Reading a Binder Interface on YbeY, One Swap at a Time

The binder in this tutorial covers a surface of the rRNA maturation RNase YbeY from Sphingorhabdus sp. that offers two kinds of ground. One part is greasy, with an exposed tryptophan, a leucine and a phenylalanine close together and a methionine further along. The other is strongly acidic, lined with glutamates and aspartates. The binder is a minibinder of 63 residues. Every structure and every binding effect described here comes from computation; none has been measured.

Target sequence: MIDVELDMGVVWGNSDFGQSEVEKAVDAAVRFAGLPGLAEYPSPVEVSIKLTDNAEVRALNREWRDKDKPTNVLSFPMLEEDALQQLRHPNLASGSYFLSDAEKIKTLKQVQGDEQEMEMLLGDIILAYETCAAEAKEKDIPVAHHATHLVIHGMLHLLGHDHIEDDEAELMEALEVKALASIGLNNPYND
Starting binder sequence: MVEVRYYAGGRWRTITVEESELRRPPFPLLPYYVRELAAATDPEEAERLARRIERILRVMRRR

Predicted starting complex, target first:
Amino acid sequence: MIDVELDMGVVWGNSDFGQSEVEKAVDAAVRFAGLPGLAEYPSPVEVSIKLTDNAEVRALNREWRDKDKPTNVLSFPMLEEDALQQLRHPNLASGSYFLSDAEKIKTLKQVQGDEQEMEMLLGDIILAYETCAAEAKEKDIPVAHHATHLVIHGMLHLLGHDHIEDDEAELMEALEVKALASIGLNNPYND
Amino acid sequence: MVEVRYYAGGRWRTITVEESELRRPPFPLLPYYVRELAAATDPEEAERLARRIERILRVMRRR
């Protein structure tokens, strides 16, 4: 289970998108991210989600992305590629092809230690209410449905998916559609 | 060294962050959270920010 730390700004108060809805979106994204090691991870796994406004997202976008414009969602991954590979292939990562017997013993002792020392932070997802609401209105869907999709989108980014190339974008969109369908929401890419 | 004082749980508390930690990958938002904590006036917001900073520092310092 992923621990969702939610910081909900007052502007989201009438959106019908709160802790329960955010948790559903996060869980759906994890089911389709292709990281079987995440469900078996022996320590707490956390994601930070902030539901805020255009002003804050614009400031973050400018300071960290060198773009001075609001956007609907920002994602800041905290997992490096080696962690993603271990989560993607937990049997190979825990296997013994490249580990000595001493390294296997050390790994077992570390797992038996303080579980808080092994906690995992997926990263941060930050949503801008006004942009999300305008997009939802344009699509004629509830804000909560659009925000659910954006959380799934951001989660897939934190979990190692990208959409820079066209084939990557098509794959990521397909995963988003499957995740949304698993919680009863329509395909957002159909017009 | 950066010290961030904040009010939460009915008292003043402090988090200390090294300057090098504010720029260490893959934790790009740590300096943002530190700045937000320093400016926070709502004790519940301060507590959430402090908890997030402490989790980031705990993970970072373990590596």

In the starting model, a proline-rich loop and the helix after it (helix 2) cover the greasy ground. The binder's P26 and F27 touch the target's M78, P28 touches F76, and L29 touches W64, F76 and D124. Y32 hydrogen-bonds to the target's E56 and rests against L60 and W64. Helix 3 faces the acids with a row of arginines: R48 pairs with the target's D7, R51 with E5, R55 with E5 and E46, and R58 with E119. Among them sits V59, against E119 and L121. Each variant below changes one binder residue in the best design so far.

The first variant is Y32T, on helix 2. Predicted affinity goes up, and the swap is carried forward. Tyrosine's hydrogen bond to the target's E56 and its contacts with L60 and W64 are gone, and T32 only grazes K50 and E56. But the whole binder shifts in the model: P25 and P28 now rest on the target's W64, and L29 reaches K50. A smaller side chain may let the neighboring loop settle closer, which would repay the lost contacts.

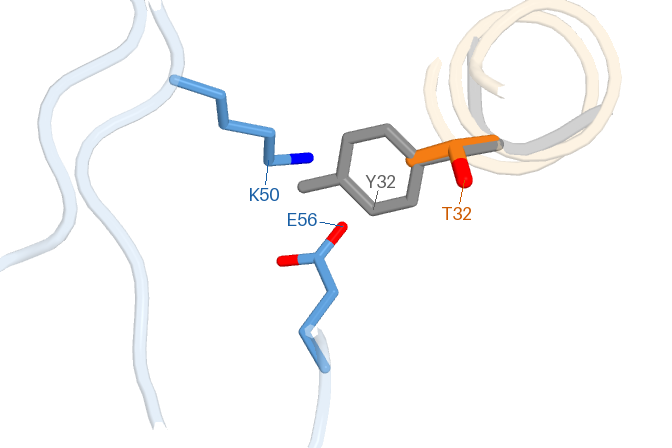
Close-up of Y32T, old side chain gray and new one orange, with the target's K50 and E56 in blue and the old binder laid onto the new pose. Only one of the repeated predictions is pictured each time, with dashes for its possible hydrogen bonds; only those that persist from model to model count as bonds in the text.

Next comes L29F, also on helix 2. Note: this swap is expected to weaken the complex with the target severely, so L29 stays. Leucine here touches the target's K50, L60 and D124. With phenylalanine, the model no longer places the binder reliably, so there are no new contacts to interpret. The larger aromatic ring may simply be too big for this spot.

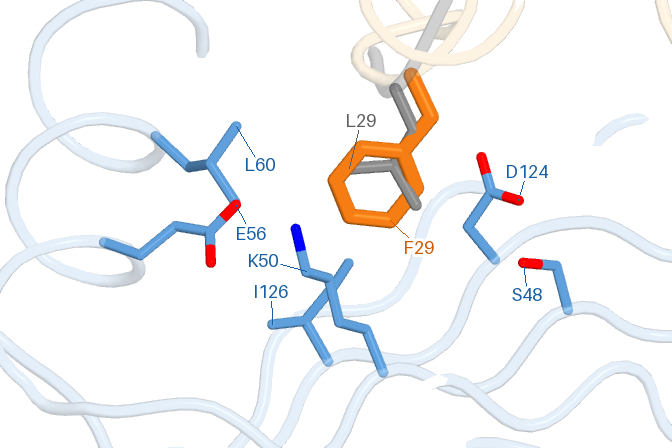
Close-up of L29F, with the target's S48, K50, E56, L60, D124 and I126 drawn.

P26R puts a long, charged side chain in the loop. If tested, it should come out behind the best design so far, and it is dropped. That is instructive, because R26 keeps the contact with the target's M78, adds a hydrogen bond to that residue's backbone and forms a salt bridge with E80. Elsewhere, R52 loses its salt bridge with the target's D7 and L29 leaves K50. The local gains may not cover what is lost around them.

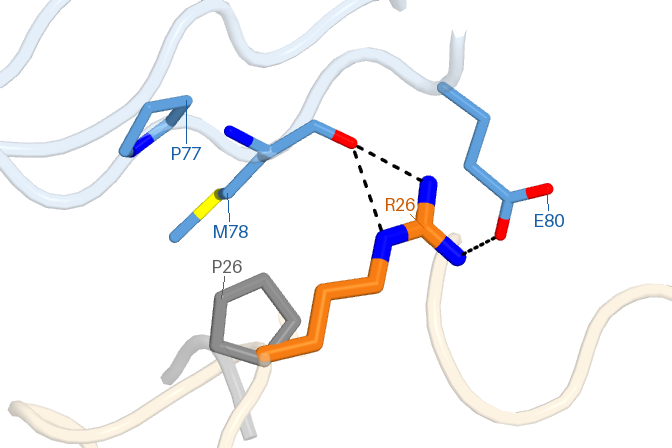
Close-up of P26R, with the target's P77, M78 and E80 drawn.

V59Y enlarges a side chain on helix 3. Predicted affinity goes down, by a large margin, and valine stays. Both residues touch the target's L121, so the swap wins no new partner, while nearby R62 loses its contact with the target's E117. Tyrosine's bulk is a likely problem where a small valine already fits.

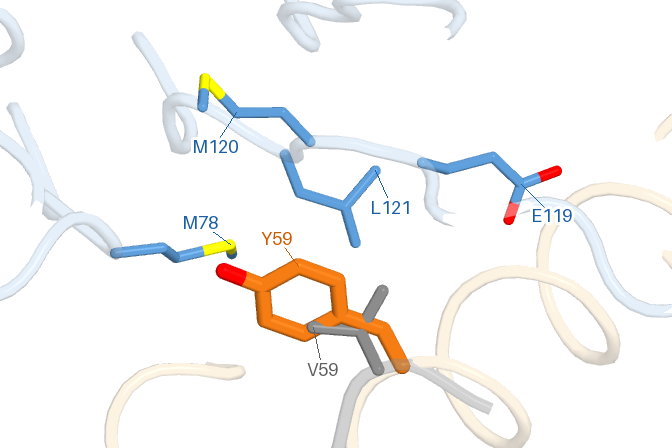
Close-up of V59Y, with the target's M78, E119, M120 and L121 drawn.

P26L returns to the loop, this time with a greasy side chain. Note: it is expected to weaken the complex with the target by a large margin, and it is not kept. L26 still touches M78, as proline does, but R52 loses its salt bridges with the target's E5 and D7. Neither a charged nor a greasy replacement helps at position 26, so proline's stiffness may matter more here than the contacts its side chain makes.

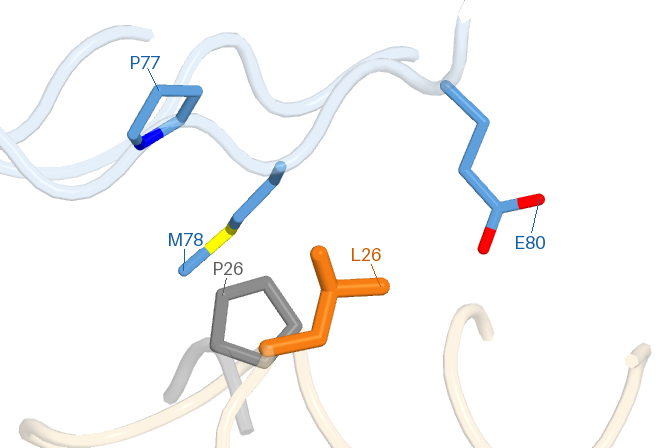
Close-up of P26L, with the target's P77, M78 and E80 drawn.

V59I is a gentler change at a position already seen, adding a single carbon. If tested, it should come out behind the best design so far, so valine remains. Isoleucine keeps the target's L121 and adds E119, and R23 gains a salt bridge with the target's E63. More contacts, then, yet a poorer prediction. Like tyrosine, isoleucine is larger than valine, which suggests that room is tight here.

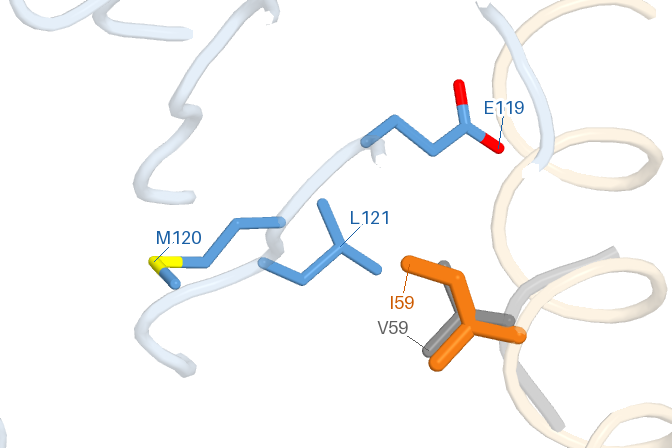
Close-up of V59I, with the target's E119, M120 and L121 drawn.

R55N shortens an arginine on helix 3 and removes its charge. Predicted affinity goes down sharply, and the arginine stays. R55 pairs with the target's E5 and E46 and also lies against E119. N55 manages hydrogen bonds to E46 and E119 but reaches E5 no longer. A neutral side chain cannot replace a positive charge among three acids, which probably accounts for much of the loss.

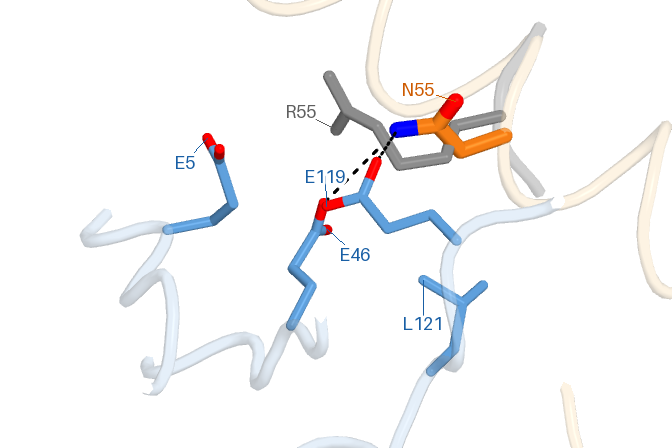
Close-up of R55N, with the target's E5, E46, E119 and L121 drawn.

P28V changes the loop just before helix 2. Note: this swap is expected to strengthen the complex with the target, and it joins the best design so far. Proline touches the target's W64, F76 and D124; valine keeps W64 and F76, leaves the charged D124 and picks up L60. A greasy side chain among greasy neighbors is a sensible match. The arginines also trade partners, with R48 now pairing with the target's E5 and R52 with E46 and D124, so the valine may not deserve all the credit.

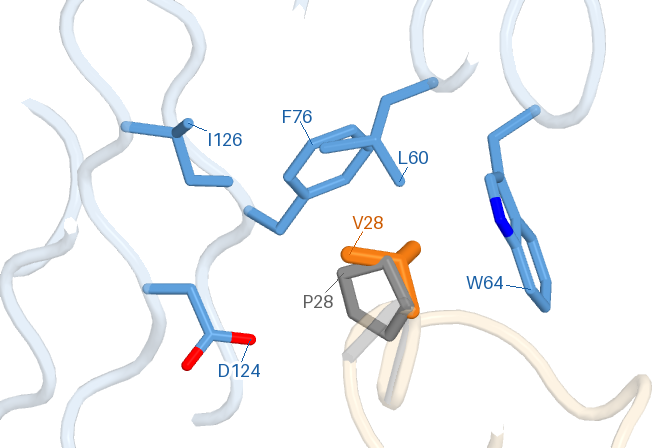
Close-up of P28V, with the target's L60, W64, F76, D124 and I126 drawn.

E18L replaces a charged loop residue with a greasy one. If tested, it should come out level with the best design so far, and it is not adopted. Neither glutamate nor leucine has a lasting contact with the target, and no other contact changes. With nothing of the target within reach, a neutral result is unsurprising.

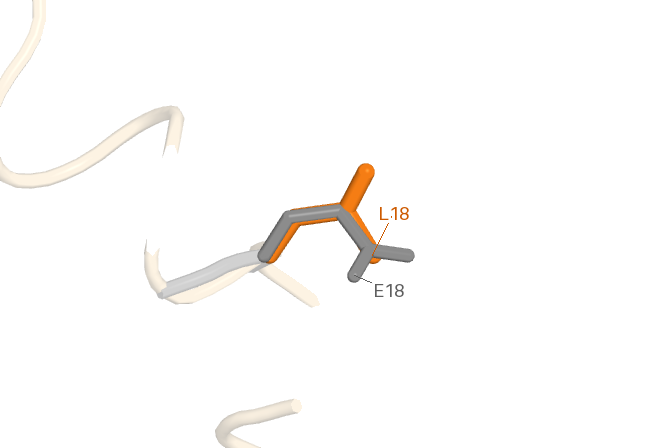
Close-up of E18L, old side chain gray and new one orange, with no target residue near enough to draw.

E36W puts a large aromatic on helix 2. Predicted affinity goes down, and glutamate stays. E36 only grazes the target's K50, whereas W36 lies against E56 and L60. In exchange, P25 loses W64, P26 loses P77 and V28 loses L60. The tryptophan makes more contact itself, but its bulk may disturb the loop that covers the greasy ground.

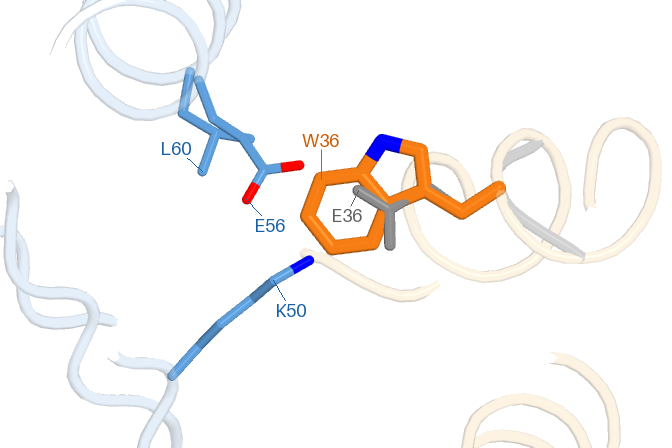
Close-up of E36W, with the target's K50, E56 and L60 drawn and the old binder laid onto the new pose.

E45A removes a charge at the start of helix 3. Note: it is expected to leave the complex with the target essentially unchanged, and it is not carried forward. Position 45 has no steady target contact with either residue. The arginines do rearrange: R52 returns to the target's E5 and D7 and gives up E46 and D124, while R63 no longer rests on E80. These exchanges seem to balance out.

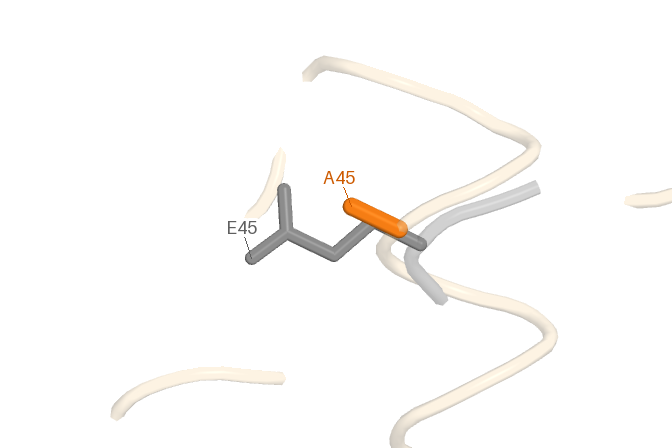
Close-up of E45A, with no target residue near enough to draw.

R35E reverses a charge on helix 2. If tested, it should come out about level with the best design so far, which keeps its arginine. In this pose neither side chain holds on to the target, so even a full charge reversal has little to act on directly. R52 and R55 both gain salt bridges with the target's E5, while R48 loses its own to that residue and R52 gives up E46 and D124.

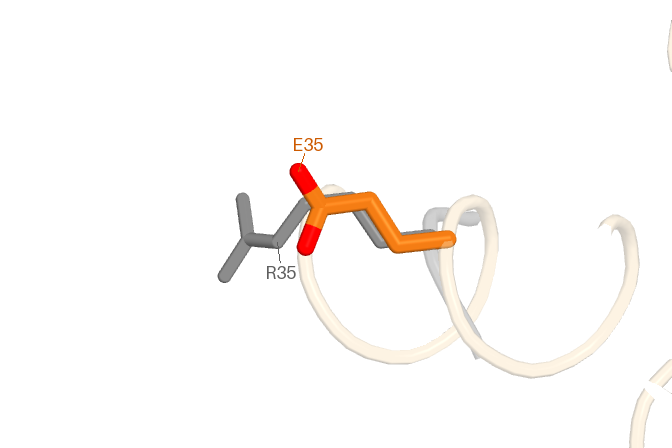
Close-up of R35E, with no target residue near enough to draw.

F27W exchanges one aromatic for a larger one in the loop. Predicted affinity stays about the same, and phenylalanine is retained. Both rings rest on the target's M78, and tryptophan also reaches L121. The arginines again change partners among the acids. Since both side chains are aromatic and greasy, it is reasonable that either serves beside a methionine.

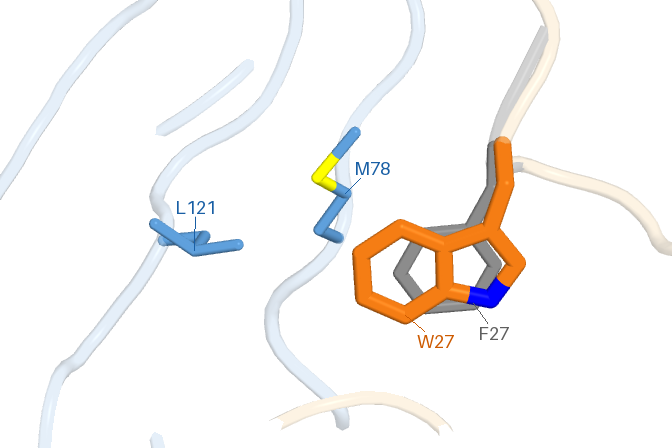
Close-up of F27W, with the target's M78 and L121 drawn.

A50G trims a small residue on helix 3 down to glycine. Note: it is expected to strengthen the complex with the target, and it is carried forward. Position 50 has no steady contact with the target before or after. R52 and R55 gain salt bridges with the target's E5, but the same two appeared in the R35E variant without a predicted benefit. The contacts therefore don't settle why this swap helps.

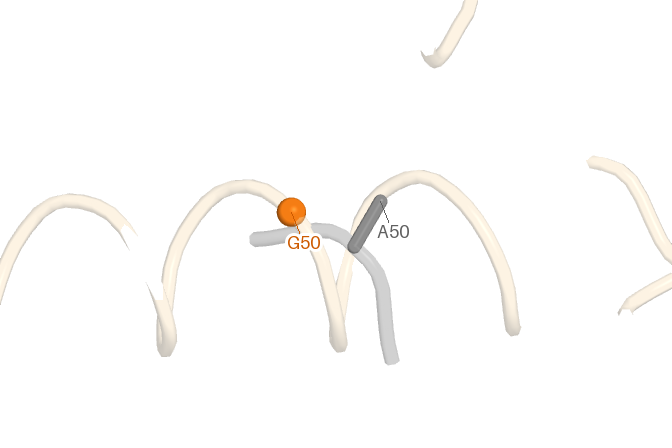
Close-up of A50G, with no target residue near enough to draw.

R55F tries a greasy aromatic in place of the arginine already tested once. If tested, it should come out far behind the best design so far, and it is dropped. F55 still lies against the target's E46 and E119 and adds L121, but both salt bridges, to E5 and E46, are gone. As with asparagine, the missing positive charge is the likeliest reason.

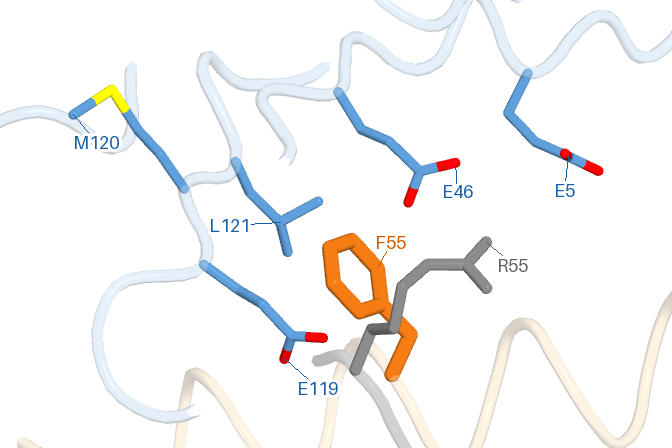
Close-up of R55F, with the target's E5, E46, E119, M120 and L121 drawn.

R24N shortens a loop residue and removes its charge. Predicted affinity goes down by a large margin, and arginine stays. R24 only grazes the target's W64, and N24 has no steady contact at all. The neighboring loop changes too: P26 loses P77 and M78, and V28 loses L60. That may contribute, but so small a direct contact doesn't explain so large a drop.

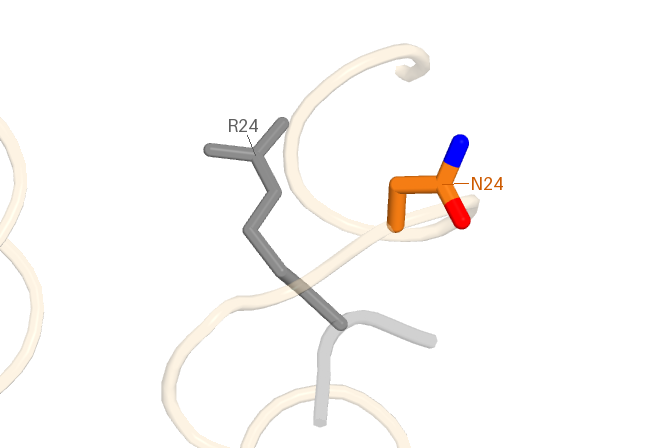
Close-up of R24N, with no target residue near enough to draw.

The best design overall is therefore the starting binder with Y32T, P28V and A50G, and it is predicted to bind far better than the start.

Final binder sequence: MVEVRYYAGGRWRTITVEESELRRPPFVLLPTYVRELAAATDPEEAERLGRRIERILRVMRRR

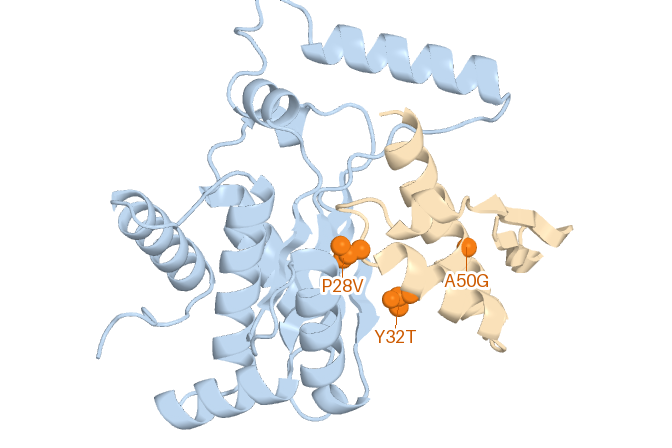
The whole final complex, target pale blue and binder pale orange, with the side chains that differ from the start as orange spheres.

What does this target want from a binder? On its greasy ground, around W64, L60 and F76, the predictions favor compact, nonpolar side chains: valine at position 28 and leucine, not phenylalanine, at 29. Position 26 favors proline over both arginine and leucine, and position 27 accepts either phenylalanine or tryptophan against M78.

On the acidic ground, the predictions favor positive charge. R55, between the target's E5, E46 and E119, is the clearest case, since losing its charge is costly with both a polar and a greasy replacement. In the final model R48, R52 and R58 also pair with target acids, though none of them was swapped. Beside them, position 59 favors valine over anything larger. K50 is a basic exception on this surface, and there the final model pairs it with the binder's E36, a position where tryptophan fares worse.

The predictions advise against bulk in tight places and against judging a swap by its new contacts alone: P26R, V59I and E36W all gain some and still fall behind. Positions away from the target, such as 18, 35 and 45, mostly change little, but A50G shows that a distant swap can still matter for reasons the contacts don't reveal.